# Reading a Two-Helix Interface, One Substitution at a Time

Two neighboring helices of the target form the surface that the binder covers. One runs through Glu17, Leu21, Ser24, Gln27 and His31; the other runs from Ala69 to Leu82. Nonpolar side chains such as Leu21, Ile73 and Ile77 sit among charged ones: Glu70, Arg74, Lys80 and Lys81. The target is an ABM domain-containing protein from Oscillospiraceae, and the binder is a 65-residue miniprotein that lays two helices of its own across this surface.

Target sequence: MIAVLFEVTLREGCRDEYHALGQSVRQALSHQPGFLGGSSYRSAQNENVELSINYWADEAAAAQWRNHAEHRIRQNIGRKKLFRSYRVTVLQPIRTYTETQRDEAPDDSNQYFCPGK

Starting binder sequence: SKITEEDVFEIIQPAAELFDEVDDAIEENPGNKKLEALLDAIFKMLLKLFAFKDYLKEQNAKANQ

Every complex here was modelled by computer, and the effects on binding were predicted from those models, not measured. In each round, one or two substitutions were made in the parent sequence, the best design so far. A variant became the new parent only if its predicted affinity was higher.

## The Lys81 edge and the hydrophobic center

The first round made the substitution Asp40Glu. In the parent sequence, the binder's Asp40, on helix 2, formed a salt bridge with the target's Lys81. Predicted affinity was essentially unchanged, so the parent stayed. Glu40 kept the salt bridge, which suggests that the negative charge matters here more than the length of the side chain carrying it.

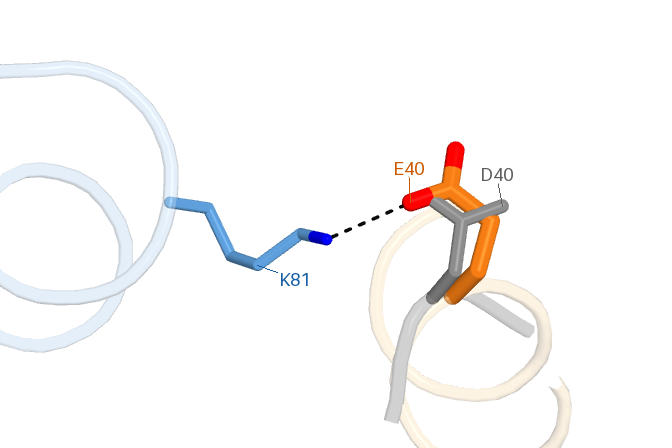
Asp40Glu beside the target's Lys81, with the old side chain in gray, the new one in orange and the target residue in blue. Throughout, dashed lines are the polar contacts of just the one model drawn; the text goes by what most predictions agree on, which may be fewer bonds.

The next round paired Ala16Leu with Phe43Trp. The binder's Ala16, on helix 1, rested against the target's Ile73, while Phe43, on helix 2, sat among the target's Glu17, Ile77, Lys81 and Leu82. Predicted affinity was far lower, and the parent was kept. The model no longer placed the binder reliably, so there were no new contacts to read. Both changes added bulk, which may have been too much for a close fit, but the pair cannot show which one did the harm.

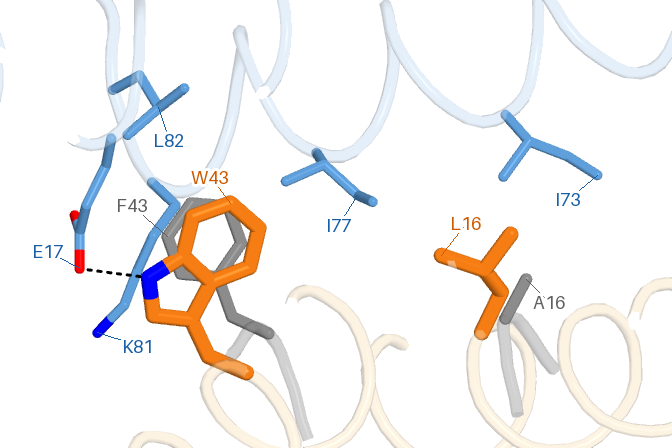
Ala16Leu and Phe43Trp, near the target's Glu17, Ile73, Ile77, Lys81 and Leu82.

Phe50Val came next. The binder's Phe50, on helix 2, covered the target's Glu70, Ile73 and Arg74. The variant's predicted affinity was much lower, again without a trustworthy placement, and the parent did not change. Valine is nonpolar but much smaller than phenylalanine, so it probably left too little surface to cover this patch.

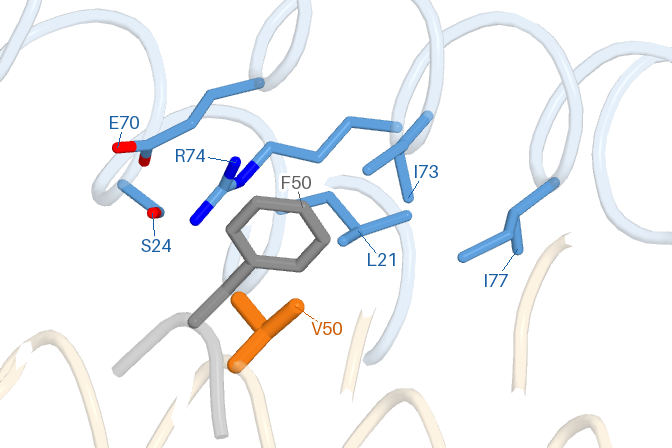
Phe50Val, near the target's Leu21, Ser24, Glu70, Ile73, Arg74 and Ile77.

The following round tested Leu47Phe. Leu47, on the binder's helix 2, lay against the target's Glu17 and Leu21. A steep drop in predicted affinity followed; the interface was not modelled with confidence, and the parent remained in place. The larger aromatic ring may simply not fit where leucine did.

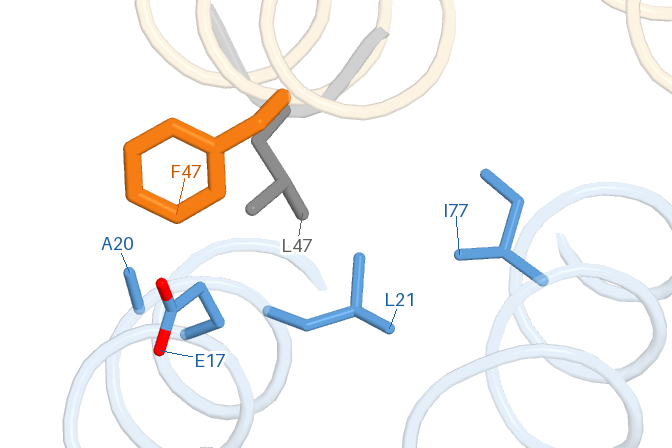
Leu47Phe, near the target's Glu17, Ala20, Leu21 and Ile77.

## From Lys80 to Ile73

In Phe19Leu, the residue replaced was an aromatic one on the binder's helix 1, in contact with the target's Ile77, Lys80 and Lys81. Predicted affinity was about the same, and the parent was retained. Leu19 still touched Ile77 and Lys80 but not Lys81, while the binder's Phe50 gained contact with Ile77. A nonpolar side chain of moderate size seems to be enough here.

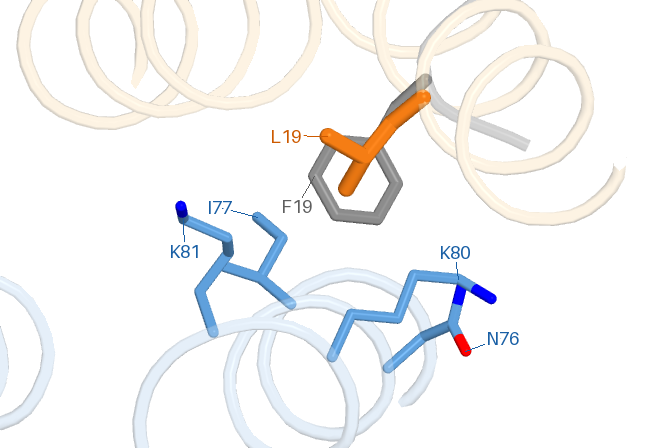
Phe19Leu, near the target's Asn76, Ile77, Lys80 and Lys81.

Ala16Ile then returned to the small residue against the target's Ile73, this time with no other change. Predicted affinity was far lower, and the parent stood. No dependable arrangement emerged from the model. Isoleucine is much bulkier than alanine, so crowding is the likely problem.

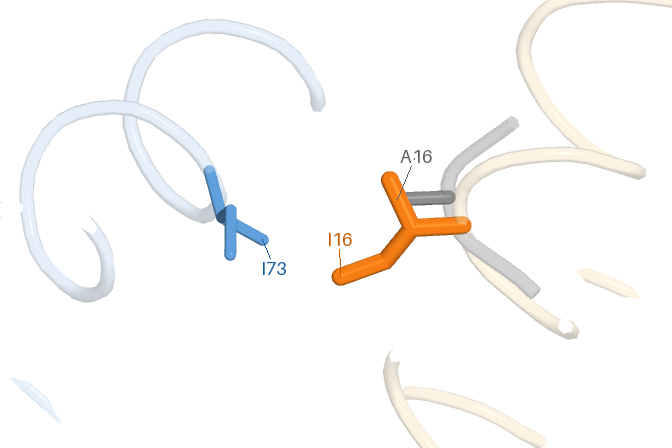
Ala16Ile, facing the target's Ile73.

Phe50Tyr kept an aromatic ring over the target's Glu70, Ile73 and Arg74 but added a hydroxyl group. Predicted affinity was lower, though the loss was not as severe as with valine, and the substitution was not adopted. Tyr50 touched Ile73 and Arg74 but not Glu70, and the binder's Lys53 also lost its packing against Glu70. The added polar group may be costly beside Ile73.

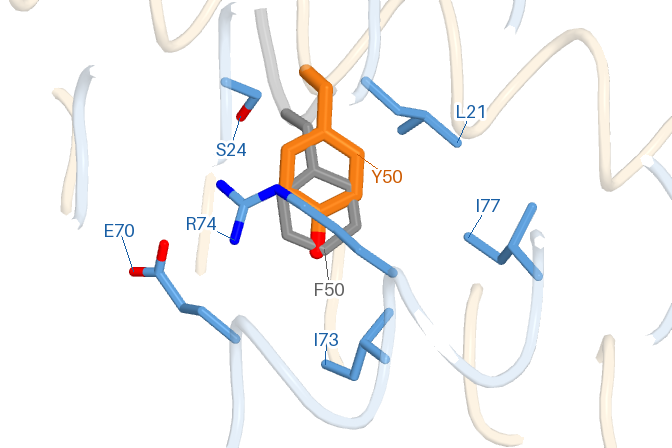
Phe50Tyr, near the target's Leu21, Ser24, Glu70, Ile73, Arg74 and Ile77.

## Asn76, Ser24 and the patch between them

Asp20Phe and Asp54Glu were made together. The binder's Asp20, on helix 1, hydrogen-bonded to the target's Asn76. Its Asp54, on helix 2, hydrogen-bonded to the target's Ser24 and also touched Gln27, but lay near Glu70, which carries the same negative charge. Predicted affinity was lower, so the parent held. Phe20 contacted Asn76 without the hydrogen bond, and Glu54 touched only Gln27. Lost polar contacts may have contributed, but the two effects cannot be separated.

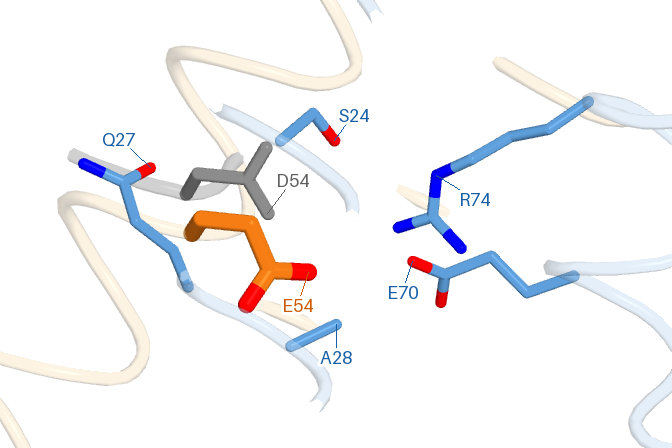
Asp54Glu, near the target's Ser24, Gln27, Ala28, Glu70 and Arg74.

Phe50Trp placed a still larger aromatic side chain over the target's Glu70, Ile73 and Arg74. Predicted affinity did not change appreciably, and the parent was kept. Trp50 also reached the target's Leu21 and Ile77, and the binder's Leu47 gained Ala20. In exchange, the binder's Ile12 lost Ile73, Leu46 lost Ile77 and Asp54 lost its hydrogen bond to Ser24. The gains and losses may roughly have balanced.

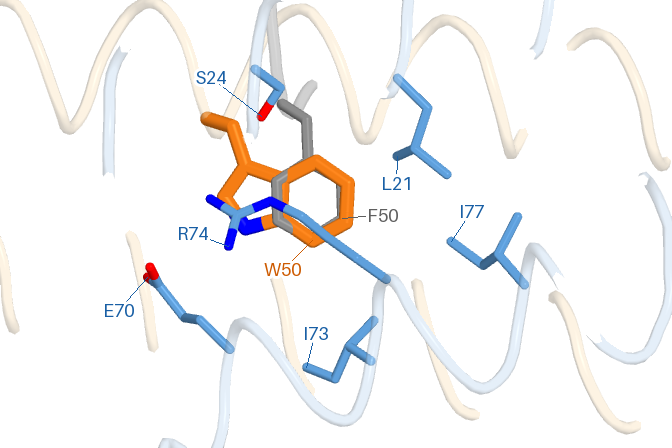
Phe50Trp, near the target's Leu21, Ser24, Glu70, Ile73, Arg74 and Ile77.

Asp54His replaced the acid that hydrogen-bonded to the target's Ser24 and sat near Glu70. Predicted affinity was again nearly level, and the parent carried on. His54 hydrogen-bonded to the target's Gln23 and Gln27, and several neighboring contacts were gained as well. The contacts do not explain why this richer network brought no predicted benefit.

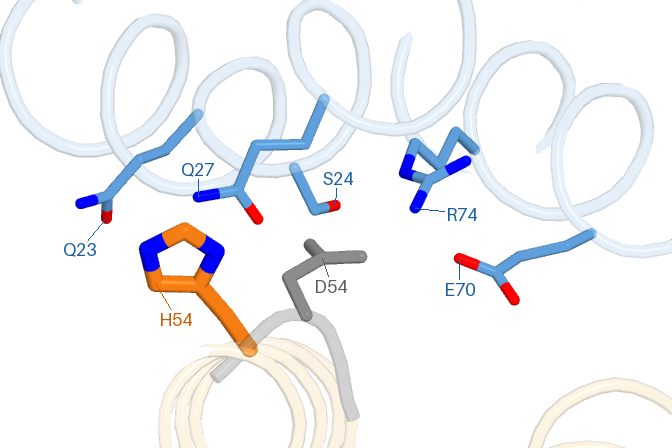
Asp54His, near the target's Gln23, Ser24, Gln27, Glu70 and Arg74.

## Across the core and out to its rim

Phe19Ser and Leu47Lys changed two nonpolar contacts at once: Phe19 against the target's Ile77, Lys80 and Lys81, and Leu47 against Glu17 and Leu21. Predicted affinity was far lower, with no reliable placement of the binder, and the parent was unchanged. Swapping nonpolar side chains for polar or charged ones probably weakened the core, though the blame cannot be divided between them.

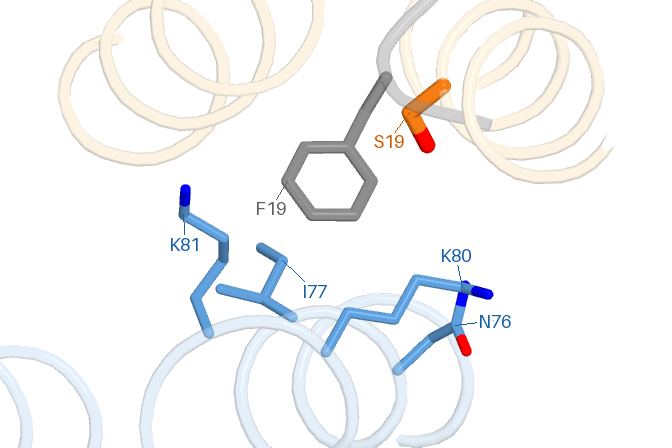
Phe19Ser, near the target's Asn76, Ile77, Lys80 and Lys81.

Glu27Arg altered a helix 1 residue of the binder that had no steady contact with the target. Predicted affinity was about equal, so the parent continued. Arg27 came near the target's Lys80, which is also positively charged. That gives no obvious reason for a gain, and any repulsion appeared too weak to matter.

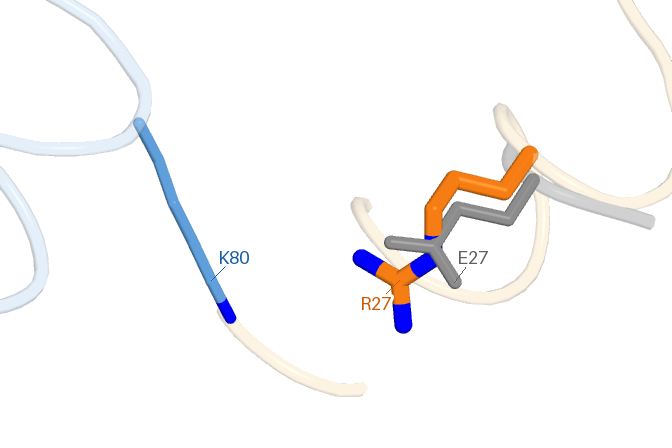
Glu27Arg, near the target's Lys80.

Asp20Ser and Phe43Arg together affected the hydrogen bond to the target's Asn76 and the aromatic contact with Glu17, Ile77, Lys81 and Leu82. Predicted affinity fell sharply, the model lost a credible interface, and the parent was kept. An arginine near Lys81 would bring like charges together and remove the aromatic ring, but the contribution of Asp20Ser remains unknown.

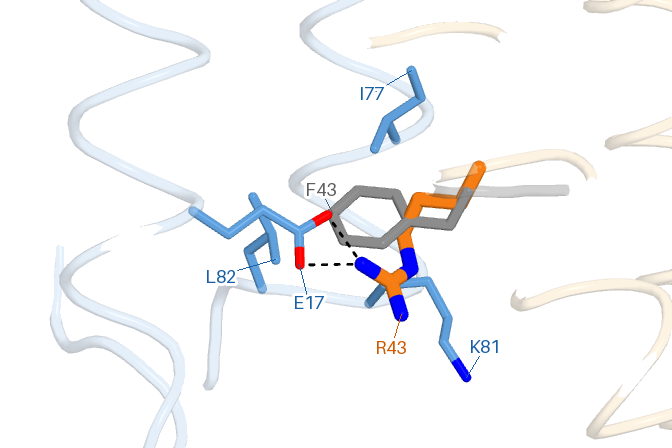
Phe43Arg, near the target's Glu17, Ile77, Lys81 and Leu82.

## Beside Gln27 and Glu70

Asp54Ser replaced the same acid, with its hydrogen bond to the target's Ser24 and its uneasy position near Glu70, by a small neutral residue. Predicted affinity was higher, and the variant became the new parent sequence. Ser54 touched Gln27, and the binder's Lys57 gained contact with Gln27 too. Relief from the like charge of Glu70 is a plausible reason, although the level result with histidine suggests that charge is not the whole story.

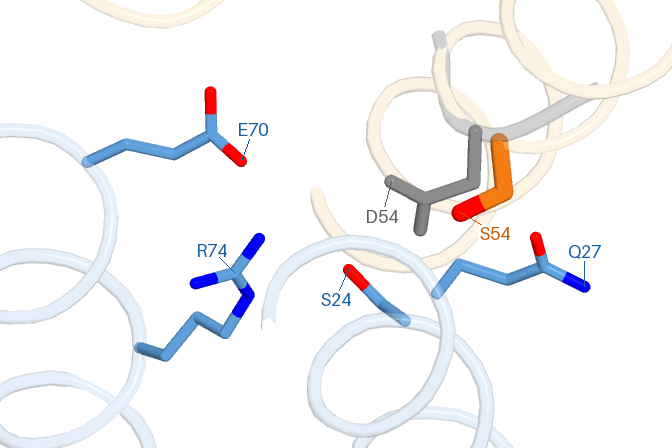
Asp54Ser, near the target's Ser24, Gln27, Glu70 and Arg74.

Glu6Gln and Ser54Asp were then combined. Glu6, on the binder's helix 1, had no steady target contact, while Ser54 touched the target's Gln27. Predicted affinity was lower, and the parent with Ser54 was retained. Asp54 regained its hydrogen bond to Ser24, yet this did not make up the difference. The result agrees with the previous round, but the effect of Glu6Gln was not isolated.

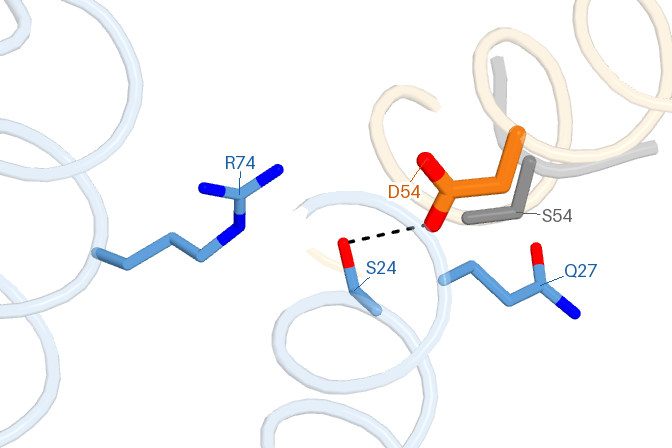
Ser54Asp, near the target's Ser24, Gln27 and Arg74.

## Lysines, Ile77 and the outer polar contacts

Leu39Phe changed a helix 2 residue of the binder that only grazed the target's Lys81. Predicted affinity was higher, and this substitution was carried forward alongside Asp54Ser. Phe39 lay against both Lys80 and Lys81, and the binder's Phe50 gained Ile77. The larger ring probably covered more of the nonpolar portions of the lysine side chains.

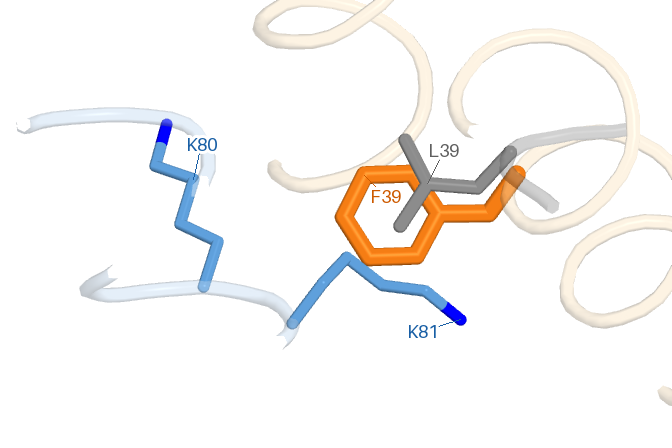
Leu39Phe, near the target's Lys80 and Lys81.

Phe43Trp was now tried alone in the new parent, where Phe43 still met the target's Glu17, Ile77, Lys81 and Leu82. Predicted affinity was far lower, and the parent stayed. Trp43 kept the other contacts but lost Ile77, as did the binder's Phe50. Tryptophan is probably too large for this site.

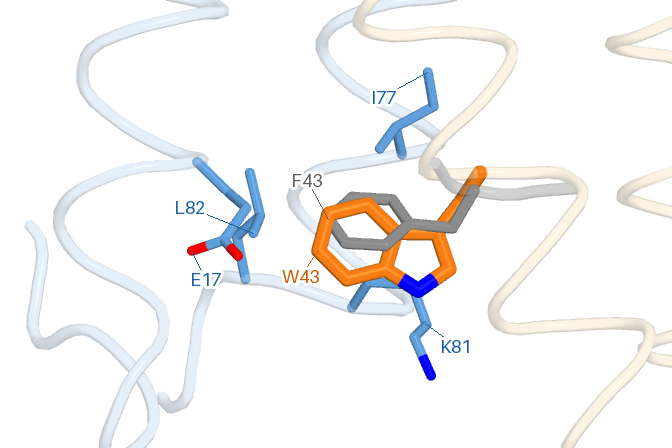
Phe43Trp, near the target's Glu17, Ile77, Lys81 and Leu82.

Ala16Asn and Ala61Glu were introduced together. Ala16 touched the target's Ile73; Ala61, near the end of the binder's helix 2, had no steady target contact. Predicted affinity was higher, and both substitutions entered the parent. Asn16 kept Ile73 and hydrogen-bonded to the target's Asn76, while Glu61 hydrogen-bonded to His31. These new polar contacts may explain the gain, but the share of each is unknown.

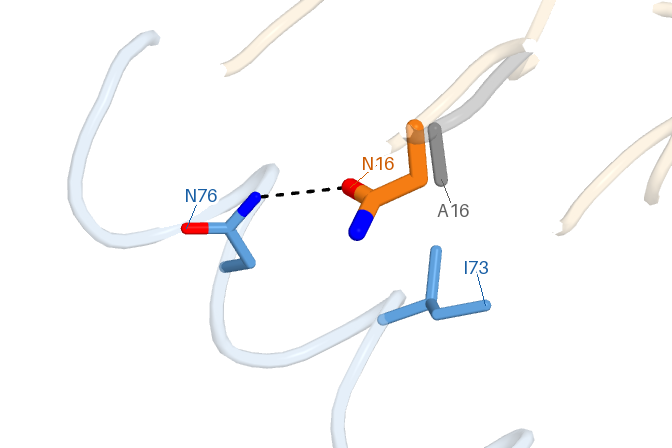
Ala16Asn, near the target's Ile73 and Asn76.

## The assembled interface

The last variant was the best overall, with predicted affinity far higher than that of the starting design. It carried Ala16Asn, Leu39Phe, Asp54Ser and Ala61Glu, and its interface was modelled with confidence.

Final binder sequence: SKITEEDVFEIIQPANELFDEVDDAIEENPGNKKLEALFDAIFKMLLKLFAFKSYLKEQNEKANQ

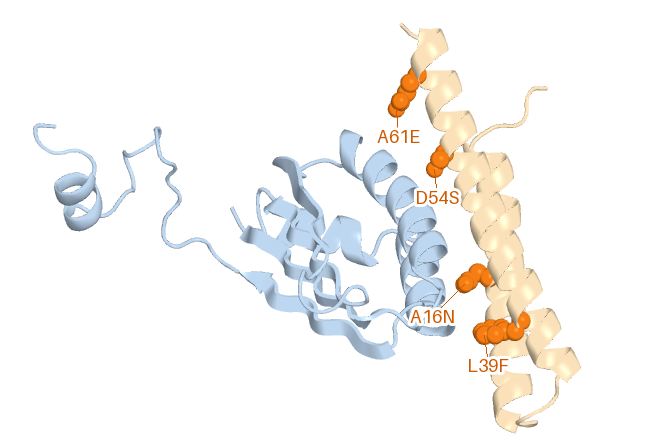
The whole final complex, with the target in pale blue, the binder in pale orange and the side chains that differ from the start shown as orange spheres.

## What this target wants from a binder

The predictions favor a nonpolar core with a closely matched shape. At position 43, phenylalanine is preferred: tryptophan alone was strongly disfavored, and arginine failed in a pair. Position 50 needs a large, nonpolar aromatic; phenylalanine and tryptophan were comparable, tyrosine was worse and valine much worse. Leucine suits position 47, where phenylalanine was a poor replacement. Position 19 accepts phenylalanine or leucine, and phenylalanine at position 39 makes good use of the target's lysines.

Around that core, charge and size need care. An acid at position 40 can pair with Lys81. Position 54 favors small, neutral serine over aspartate near Glu70. Position 16 has little tolerance for bulky nonpolar side chains, while asparagine did well there alongside Glu61, so neither can claim the gain alone. Asp20, with its contact to Asn76, looks worth keeping, but it was only ever changed with a partner. Extra contacts are no guarantee of better predicted binding: what counts is whether the whole interface still fits.